# Editing a minibinder against a sigma-70 region 4 protein

The target is the RNA polymerase sigma-70 region 4 domain-containing protein of *Ligilactobacillus agilis*.

Target sequence: MSDYQEVYDYFKHYKTIHEAITRLEERLETIKSKYELQAQKYSAEPSGKGGKPASYDTMLMQTERLYKQLEKLYYEADKIKATFDKQSILVDDQLAMRVIEMYFFDGMSHQEVAINLHLAPSRVSQLKRKGLECINLN

Starting binder: MKKKIKKLLLILYRIDRKLHDMKHRVKIFLLRNDKYNPKVRKLGKRIQKIIKFLKKIVKILKDELKYLLKKEK

A model of the two together, with the target as the first chain:
């Protein structure tokens, strides 16, 4: 039987990974937007050169490591979700599993979960604890 | 009856994981290839819409089967 805090921290890690994914995606968009702006200035000049500006290879080098990091983050997040999905089918209290899914994996706040399920906030807290106690990480 | 419903739920969860993996692969593909390939961007966006629709259907089916499982108890 897995400890409550161990299960909580494991699923909380999914939220941390998604925050990192968001920051990484924003960084990739920033790098690509800077390249796009440079390409527009280059194309607007009367040089007669079509095609990609010289900075294209630099943009590819800057982003390649970040794409690899993004793939790793997606893989790790998917492993955590798969563990939850497998265990949640085994638990009788499916409302509790729905609460955990909404809070940890759908990115909902405690209040959003309560509103969506038409439950008191104290009931959401009870179901979350009860559900985490039923999950085995093995 | 309850055993069959649990088997169907397992199948739906496996499909959902595959759809999630496809969503990530398409997103990375678009991030790498979208600025200079308008056909690629358009195709990728259409695929993203299809995946989103399929994930919605899987969610509805999972919710219906979970309801039936609760009722059978």
């Amino acid at each position: 039987m897995s400890d409550y805090q161990e299960v909580y921290d494991y699923f909380k890690h999914y939220k941390t990974i998604h925050e990192a994914i968001t920051r990484l995606e924003e960084r990739l968009e920033t790098i690509k937007s800077k390249y796009e702006l440079q390409a527009q200035k280059y194309s607007a000049e009367p040089s007669g050169k079509g095609g990609k500006p010289a900075s294209y290879d630099t943009m590819l080098m800057q982003t390649e490591r970040l794409y690899k990091q993004l793939e790793k983050l997606y893989y790790e997040a998917d492993k955590i979700k798969a563990t939850f999905d497998k265990q949640s089918i085994l638990v009788d209290d499916q409302l509790a599993m729905r609460v955990i899914e909404m809070y940890f994996f759908d990115g909902m706040s405690h209040q959003e979960v309560a509103i969506n399920l038409h439950l008191a906030p104290s009931r959401v807290s009870q179901l979350k604890r009860k559900g985490l106690e039923c999950i085995n990480l093995n | 009856m309850k055993k069959k419903i649990k088997k169907l739920l397992l199948i739906l969860y496996r499909i959902d994981r595959k759809l999630h993996d496809m969503k990530h692969r398409v997103k990375i593909f678009l991030l790498r290839n979208d600025k200079y390939n308008p056909k690629v961007r358009k195709l990728g966006k259409r695929i993203q819409k299809i995946i989103k629709f399929l994930k919605k259907i899987v969610k509805i089916l999972k919710d219906e089967l979970k309801y039936l499982l609760k009722k059978e108890k």

All structures and outcomes here were computed, with each effect judged by comparing predicted interfaces rather than by measurement.

## Contacts along both binder helices

Step 1 put arginine in place of the binder's Lys27 and Lys62, and tyrosine in place of Asp63. The starting design had no reliable pose, so their contacts were unknown. The variant was a better predicted binder and became the working design. Arg27 formed a salt bridge with target Glu25, and Arg62 with target Glu101, despite lying near target Lys81. Tyr63 rested on target Arg98 and hydrogen-bonded to Glu101. Any of these edits may have helped anchor the helices.

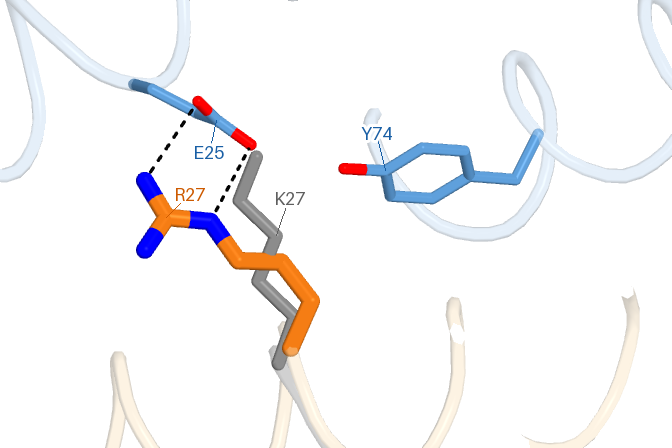
Arginine in place of Lys27 near target Glu25 and Tyr74, with the old side chain gray, the new one orange and target residues blue. Only one of the repeated predictions is pictured each time, with dashes for its possible hydrogen bonds; the discussion ignores those that don't recur across predictions.

Step 2 tried glutamate in place of binder Leu9, which grazed target Ile89, and tyrosine in place of Lys66, which packed against and hydrogen-bonded to target Gln94. This was a far poorer predicted binder, with no dependable pose. A charge beside greasy Ile89 or a bulky ring beside Gln94 could be responsible.

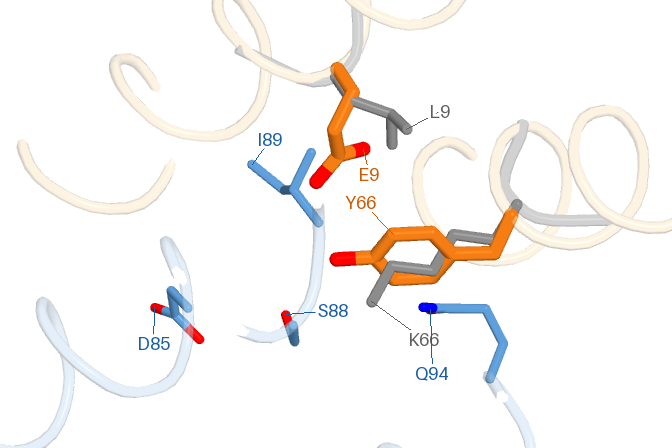
Glutamate in place of Leu9 and tyrosine in place of Lys66, overlaid on the earlier pose near target Ile89 and Gln94.

## The patch around target Tyr67 and Tyr74

In step 3, tyrosine went in place of binder Ile28, which lay against target Glu71 and Tyr74, and isoleucine in place of Leu31, which touched target Glu25 and had backbone hydrogen bonds with target Lys32 and Tyr67. The pair made a much poorer predicted binder. No pose could be trusted, perhaps because this patch needs particular aliphatic shapes.

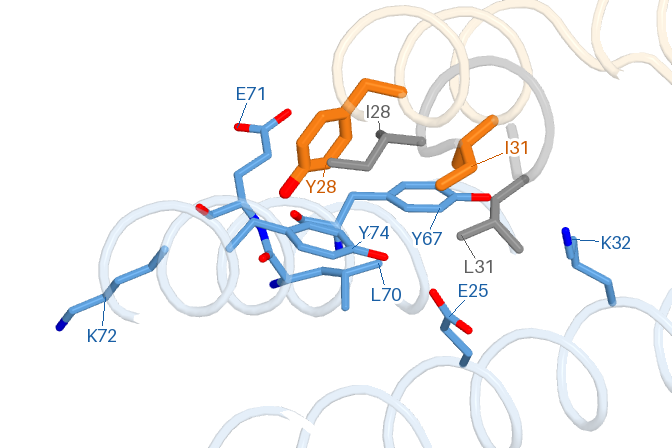
Tyrosine in place of Ile28 and isoleucine in place of Leu31, overlaid on the earlier pose near target Glu25, Tyr67 and Tyr74.

Step 4 repeated tyrosine in place of Ile28, now with glutamine in place of binder Arg32, which formed a salt bridge with target Glu64 and leaned on target Tyr67. Again the result was a far poorer predicted binder without a settled pose. The ring may have crowded the patch, and neutral glutamine cannot form a salt bridge.

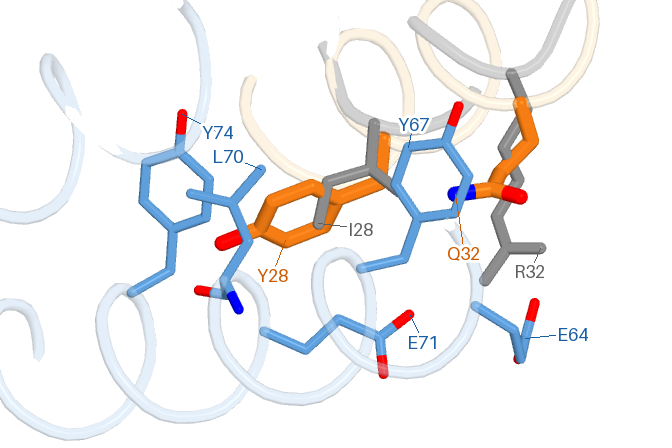
Tyrosine in place of Ile28 and glutamine in place of Arg32, overlaid on the earlier pose near target Glu64, Tyr67 and Tyr74.

Step 5 changed only that bridging residue, with tyrosine in place of Arg32. It gave a much poorer predicted binder and no reliable pose, suggesting that a ring cannot substitute for arginine's link to target Glu64.

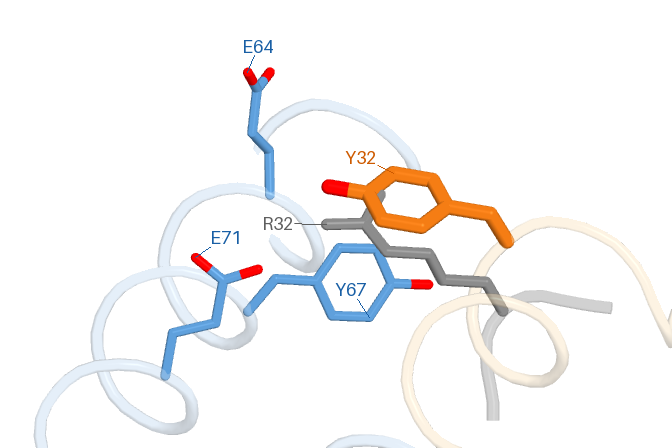
Tyrosine in place of Arg32, with target Glu64, Tyr67 and Glu71.

Step 6 placed asparagine in place of binder His24, which sat on target Tyr74, and glutamine in place of Lys70, which had no lasting contact. A better predicted binder emerged, and both edits were kept. Asn24 still met Tyr74, while Gln70 packed against target Gln94 and hydrogen-bonded to the backbone of target Leu95. That new attachment may explain the gain, although binder Tyr13 left target Ile89 and neither edit was tested alone.

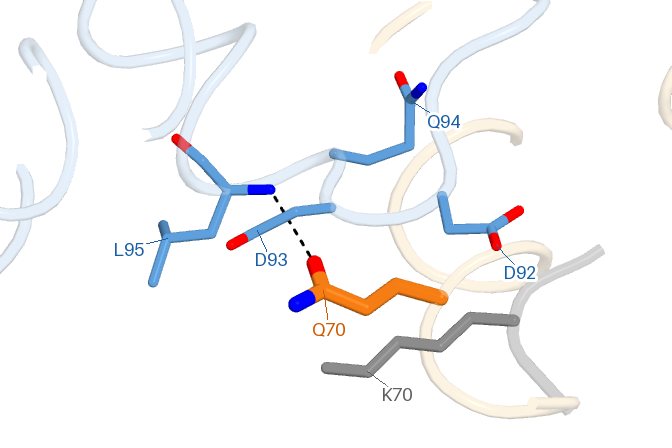
Glutamine in place of Lys70, with target Asp92, Asp93, Gln94 and Leu95.

Step 7 restored histidine in place of Asn24, against target Tyr74, and added arginine in place of binder Ile50, which made no steady target contact. The variant was a far poorer predicted binder and lacked a credible pose. Histidine had supported a pose earlier, so Arg50 may have disturbed the binder's own fold, but the contacts cannot settle this.

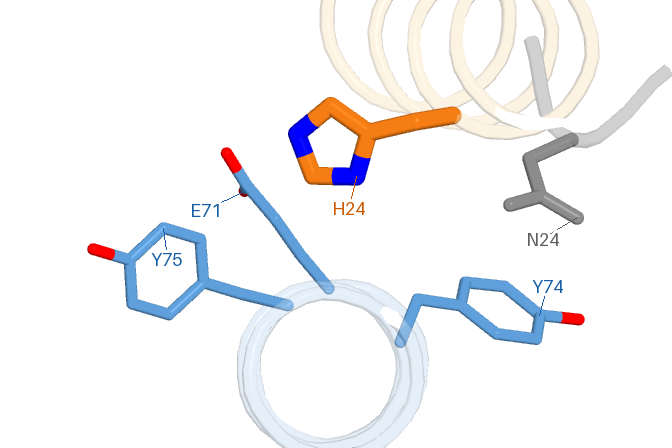
Histidine in place of Asn24, with target Glu71, Tyr74 and Tyr75.

## The surfaces near target Asp85, Glu64 and Arg98

Step 8 introduced phenylalanine in place of binder Tyr13, which lay across target Ala82, Asp85 and Lys86, and asparagine in place of Lys73, which had no persistent partner. This better predicted binder became the working design. Phe13 kept the same neighbours, Asn73 found none, and binder Leu69 now touched target Gln94. The tyrosine hydroxyl seemed dispensable, though the contacts do not clearly explain the gain.

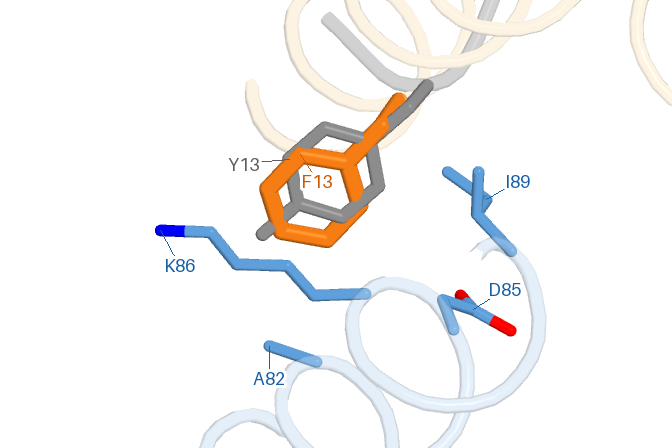
Phenylalanine in place of Tyr13, with target Ala82, Asp85, Lys86 and Ile89.

Step 9 tested lysine in place of binder Arg32, the partner of target Glu64 and Tyr67. Although the charge was preserved, this was a much poorer predicted binder. The lysine kept Tyr67 but lost the Glu64 salt bridge, and binder Gln70 lost its bond to target Leu95. New contacts from binder Asp34 to target Lys32 and binder Lys35 to target Ser33 did not compensate. Arginine's reach and broad guanidinium group probably matter beyond charge alone.

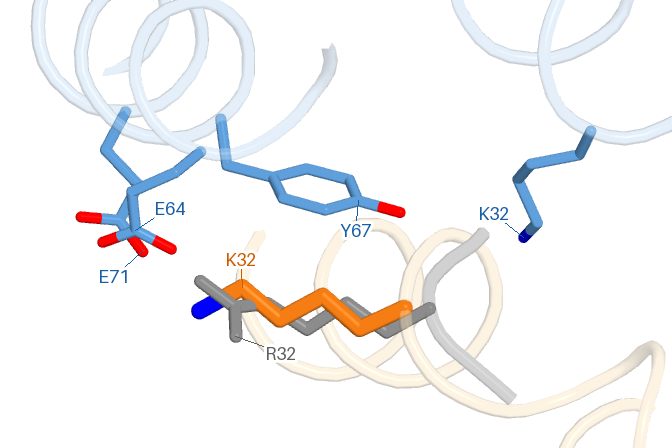
Lysine in place of Arg32, with target Lys32, Glu64, Tyr67 and Glu71.

Step 10 combined lysine in place of Arg32 with alanine in place of binder Tyr63, which packed against target Arg98 and Glu101 and hydrogen-bonded to the latter. It too was a far poorer predicted binder. The Glu64 bridge vanished again, Ala63 held no contact, and binder Lys59, Lys66 and Gln70 lost polar links to the target. The second helix apparently loosened, but the lysine edit alone had already cost heavily.

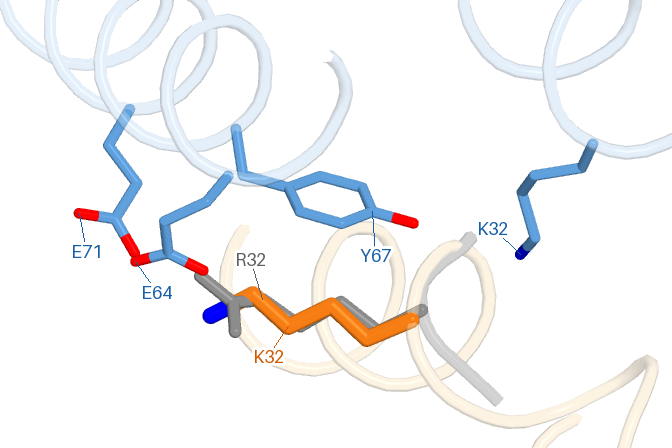
Lysine in place of Arg32, from the paired edit, with target Glu64 and Tyr67.

Step 11 enlarged two binder residues: phenylalanine in place of Leu31, beside target Glu25, Lys32 and Tyr67, and tryptophan in place of Tyr63, on target Arg98 and Glu101. The outcome was a much poorer predicted binder with no trustworthy pose. Either ring may have fitted badly, and tryptophan also lacks tyrosine's hydrogen-bonding hydroxyl.

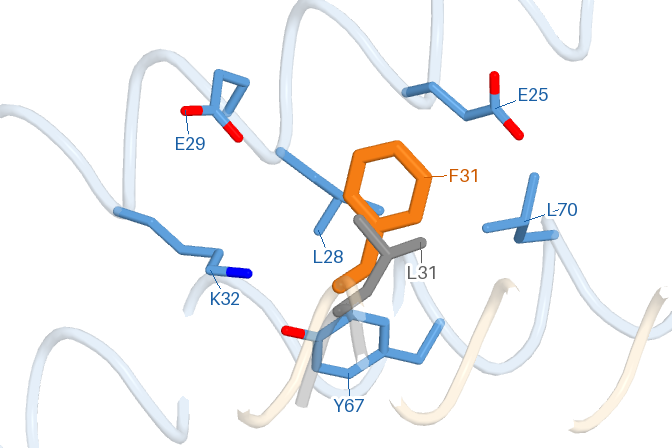
Phenylalanine in place of Leu31, with target Glu25, Leu28, Lys32 and Tyr67.

Step 12 put glutamine in place of binder Phe13, on target Ala82, Asp85 and Lys86, and threonine in place of Lys66, which hydrogen-bonded to target Ser88 and touched Gln94. These edits produced a far poorer predicted binder in a shifted pose. Gln13 bonded to Ser88 and the Asp85 backbone and touched target Ile89, while Thr66 met target Leu95 and Arg98. Binder Lys6 and Leu9 left Ile89, and binder Asp16 and Asp21 approached acidic target residues. The original side chains may have held the helices in register.

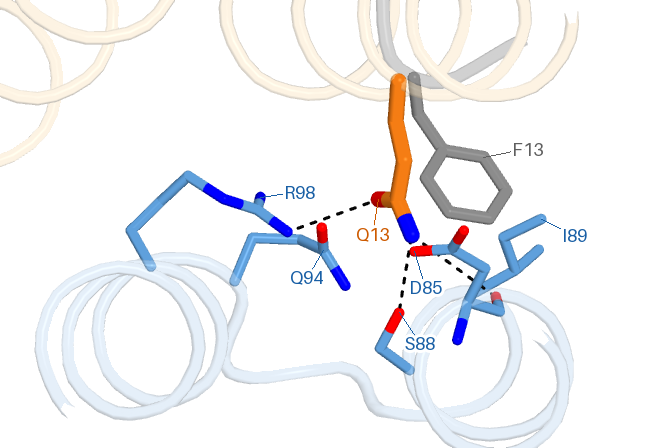
Glutamine in place of Phe13 near target Asp85, Ser88 and Ile89, with the old binder overlaid on the new pose.

Step 13 brought valine in place of binder Arg32 and glutamate in place of Arg17, which bridged target Asp78 and Asp85, touched Ala82 and lay near Lys81. The design was a much poorer predicted binder, without a dependable pose. Losing the Glu64 link and setting an acid among aspartates could both have contributed.

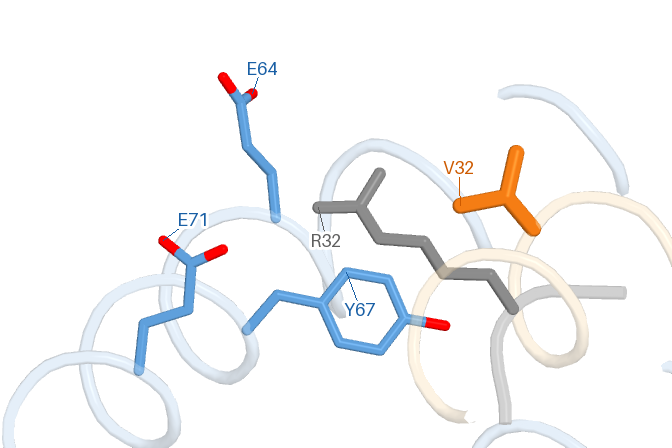
Valine in place of Arg32, with target Glu64, Tyr67 and Glu71.

## Around target Asp78, Ile89 and Gln94

Step 14 used serine in place of binder His20, which pressed against target Asp78. The smaller residue gave a better predicted binder and was carried forward. Ser20 only brushed Asp78, binder Asn24 gained a hydrogen bond to it, and binder Arg17 traded its Asp78 salt bridge for a bond to that residue's backbone. Removing bulk may have let these neighbours settle.

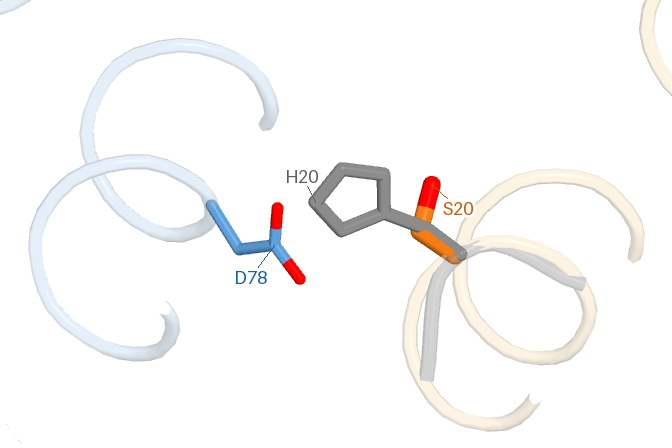
Serine in place of His20, with target Asp78.

Step 15 tried glutamate in place of binder Leu10, which rested on target Ile89. This was a poorer predicted binder. Glu10 made no steady contact, binder Lys6 also left Ile89, and binder Gln70 lost a bond to the backbone of target Gln94. A carboxylate probably cannot replace leucine's hydrophobic packing.

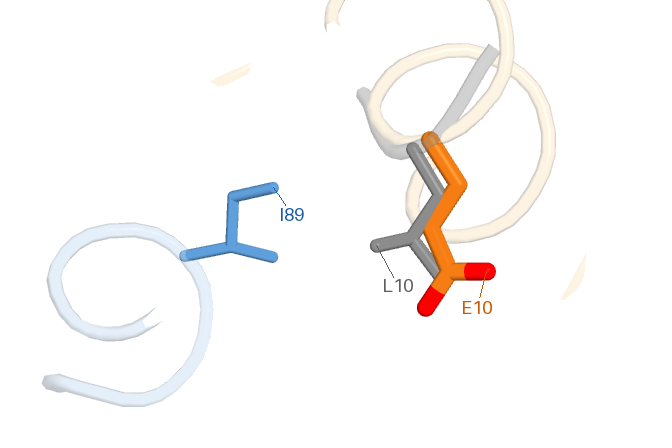
Glutamate in place of Leu10, with target Ile89.

Step 16 set glutamine in place of binder Lys66, the partner of target Ser88 and Gln94. It was a comparable predicted binder, so the working design kept lysine. Gln66 packed against and hydrogen-bonded to Gln94, while binder Arg27 gained target Tyr74 and binder Tyr63 lost target Glu101. A long polar side chain seemed sufficient here, even uncharged.

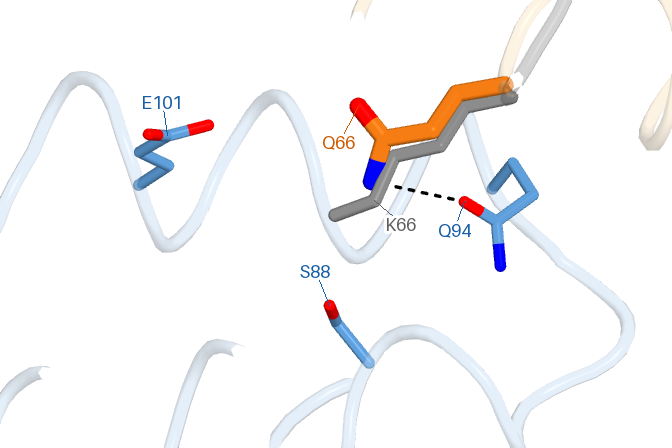
Glutamine in place of Lys66, with target Ser88, Gln94 and Glu101.

Step 17 put lysine in place of binder Asp21, which skimmed target Asp78, and aspartate in place of Tyr67, which had no lasting contact. Together they made a better predicted binder, and both were kept. Lys21 found no steady partner, but Asp67 formed a salt bridge with target Arg98. Binder Arg27 gained target Tyr74 and Ile28 gained target Leu70, while binder Lys35 left target Lys32. Either the new bridge or the removal of an acid near Asp78 could explain the improvement.

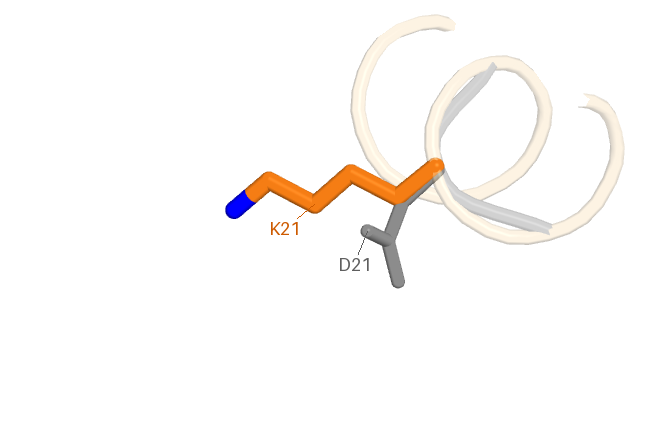
Lysine in place of Asp21, with no target residue close enough to be drawn.

## What this target wants from a binder

The design from step 17 was the best overall, a far better predicted binder than the start, with a confidently modelled interface.

Final binder: MKKKIKKLLLILFRIDRKLSKMKNRVRIFLLRNDKYNPKVRKLGKRIQKIIKFLKKIVKILRYELKDLLQKEN

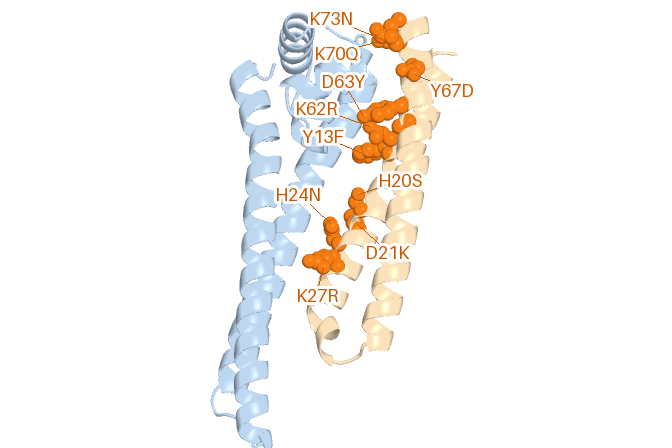
The final complex, with the target pale blue, the binder pale orange and side chains that differ from the start as orange spheres.

On the binder's first helix, the predictions favor arginine at 32, bridging target Glu64 and leaning on target Tyr67, with further arginines at 17 and 27 facing target Asp78, Asp85 and Glu25. They favor leucines at 9 and 10 against target Ile89, phenylalanine at 13 over target Ala82, and small polar residues at 20 and 24. Aliphatic Ile28 and Leu31 suit the patch around target Tyr67 and Tyr74.

On the second helix, they favor complementary charges: Lys59 for target Asp106, Arg62 for target Asp85 and Glu101, and Asp67 for target Arg98. Tyr63 supplies a ring and a hydrogen bond, while lysine or glutamine at 66 and glutamine at 70 suit target Gln94.

The clearest things to avoid are replacing Arg32, even with lysine, and putting an acid at binder position 10. Rings at 28 or 31, acids at 9 or 17 and changes to Tyr63 also look unfavorable in the predictions, though these were only tested alongside other edits.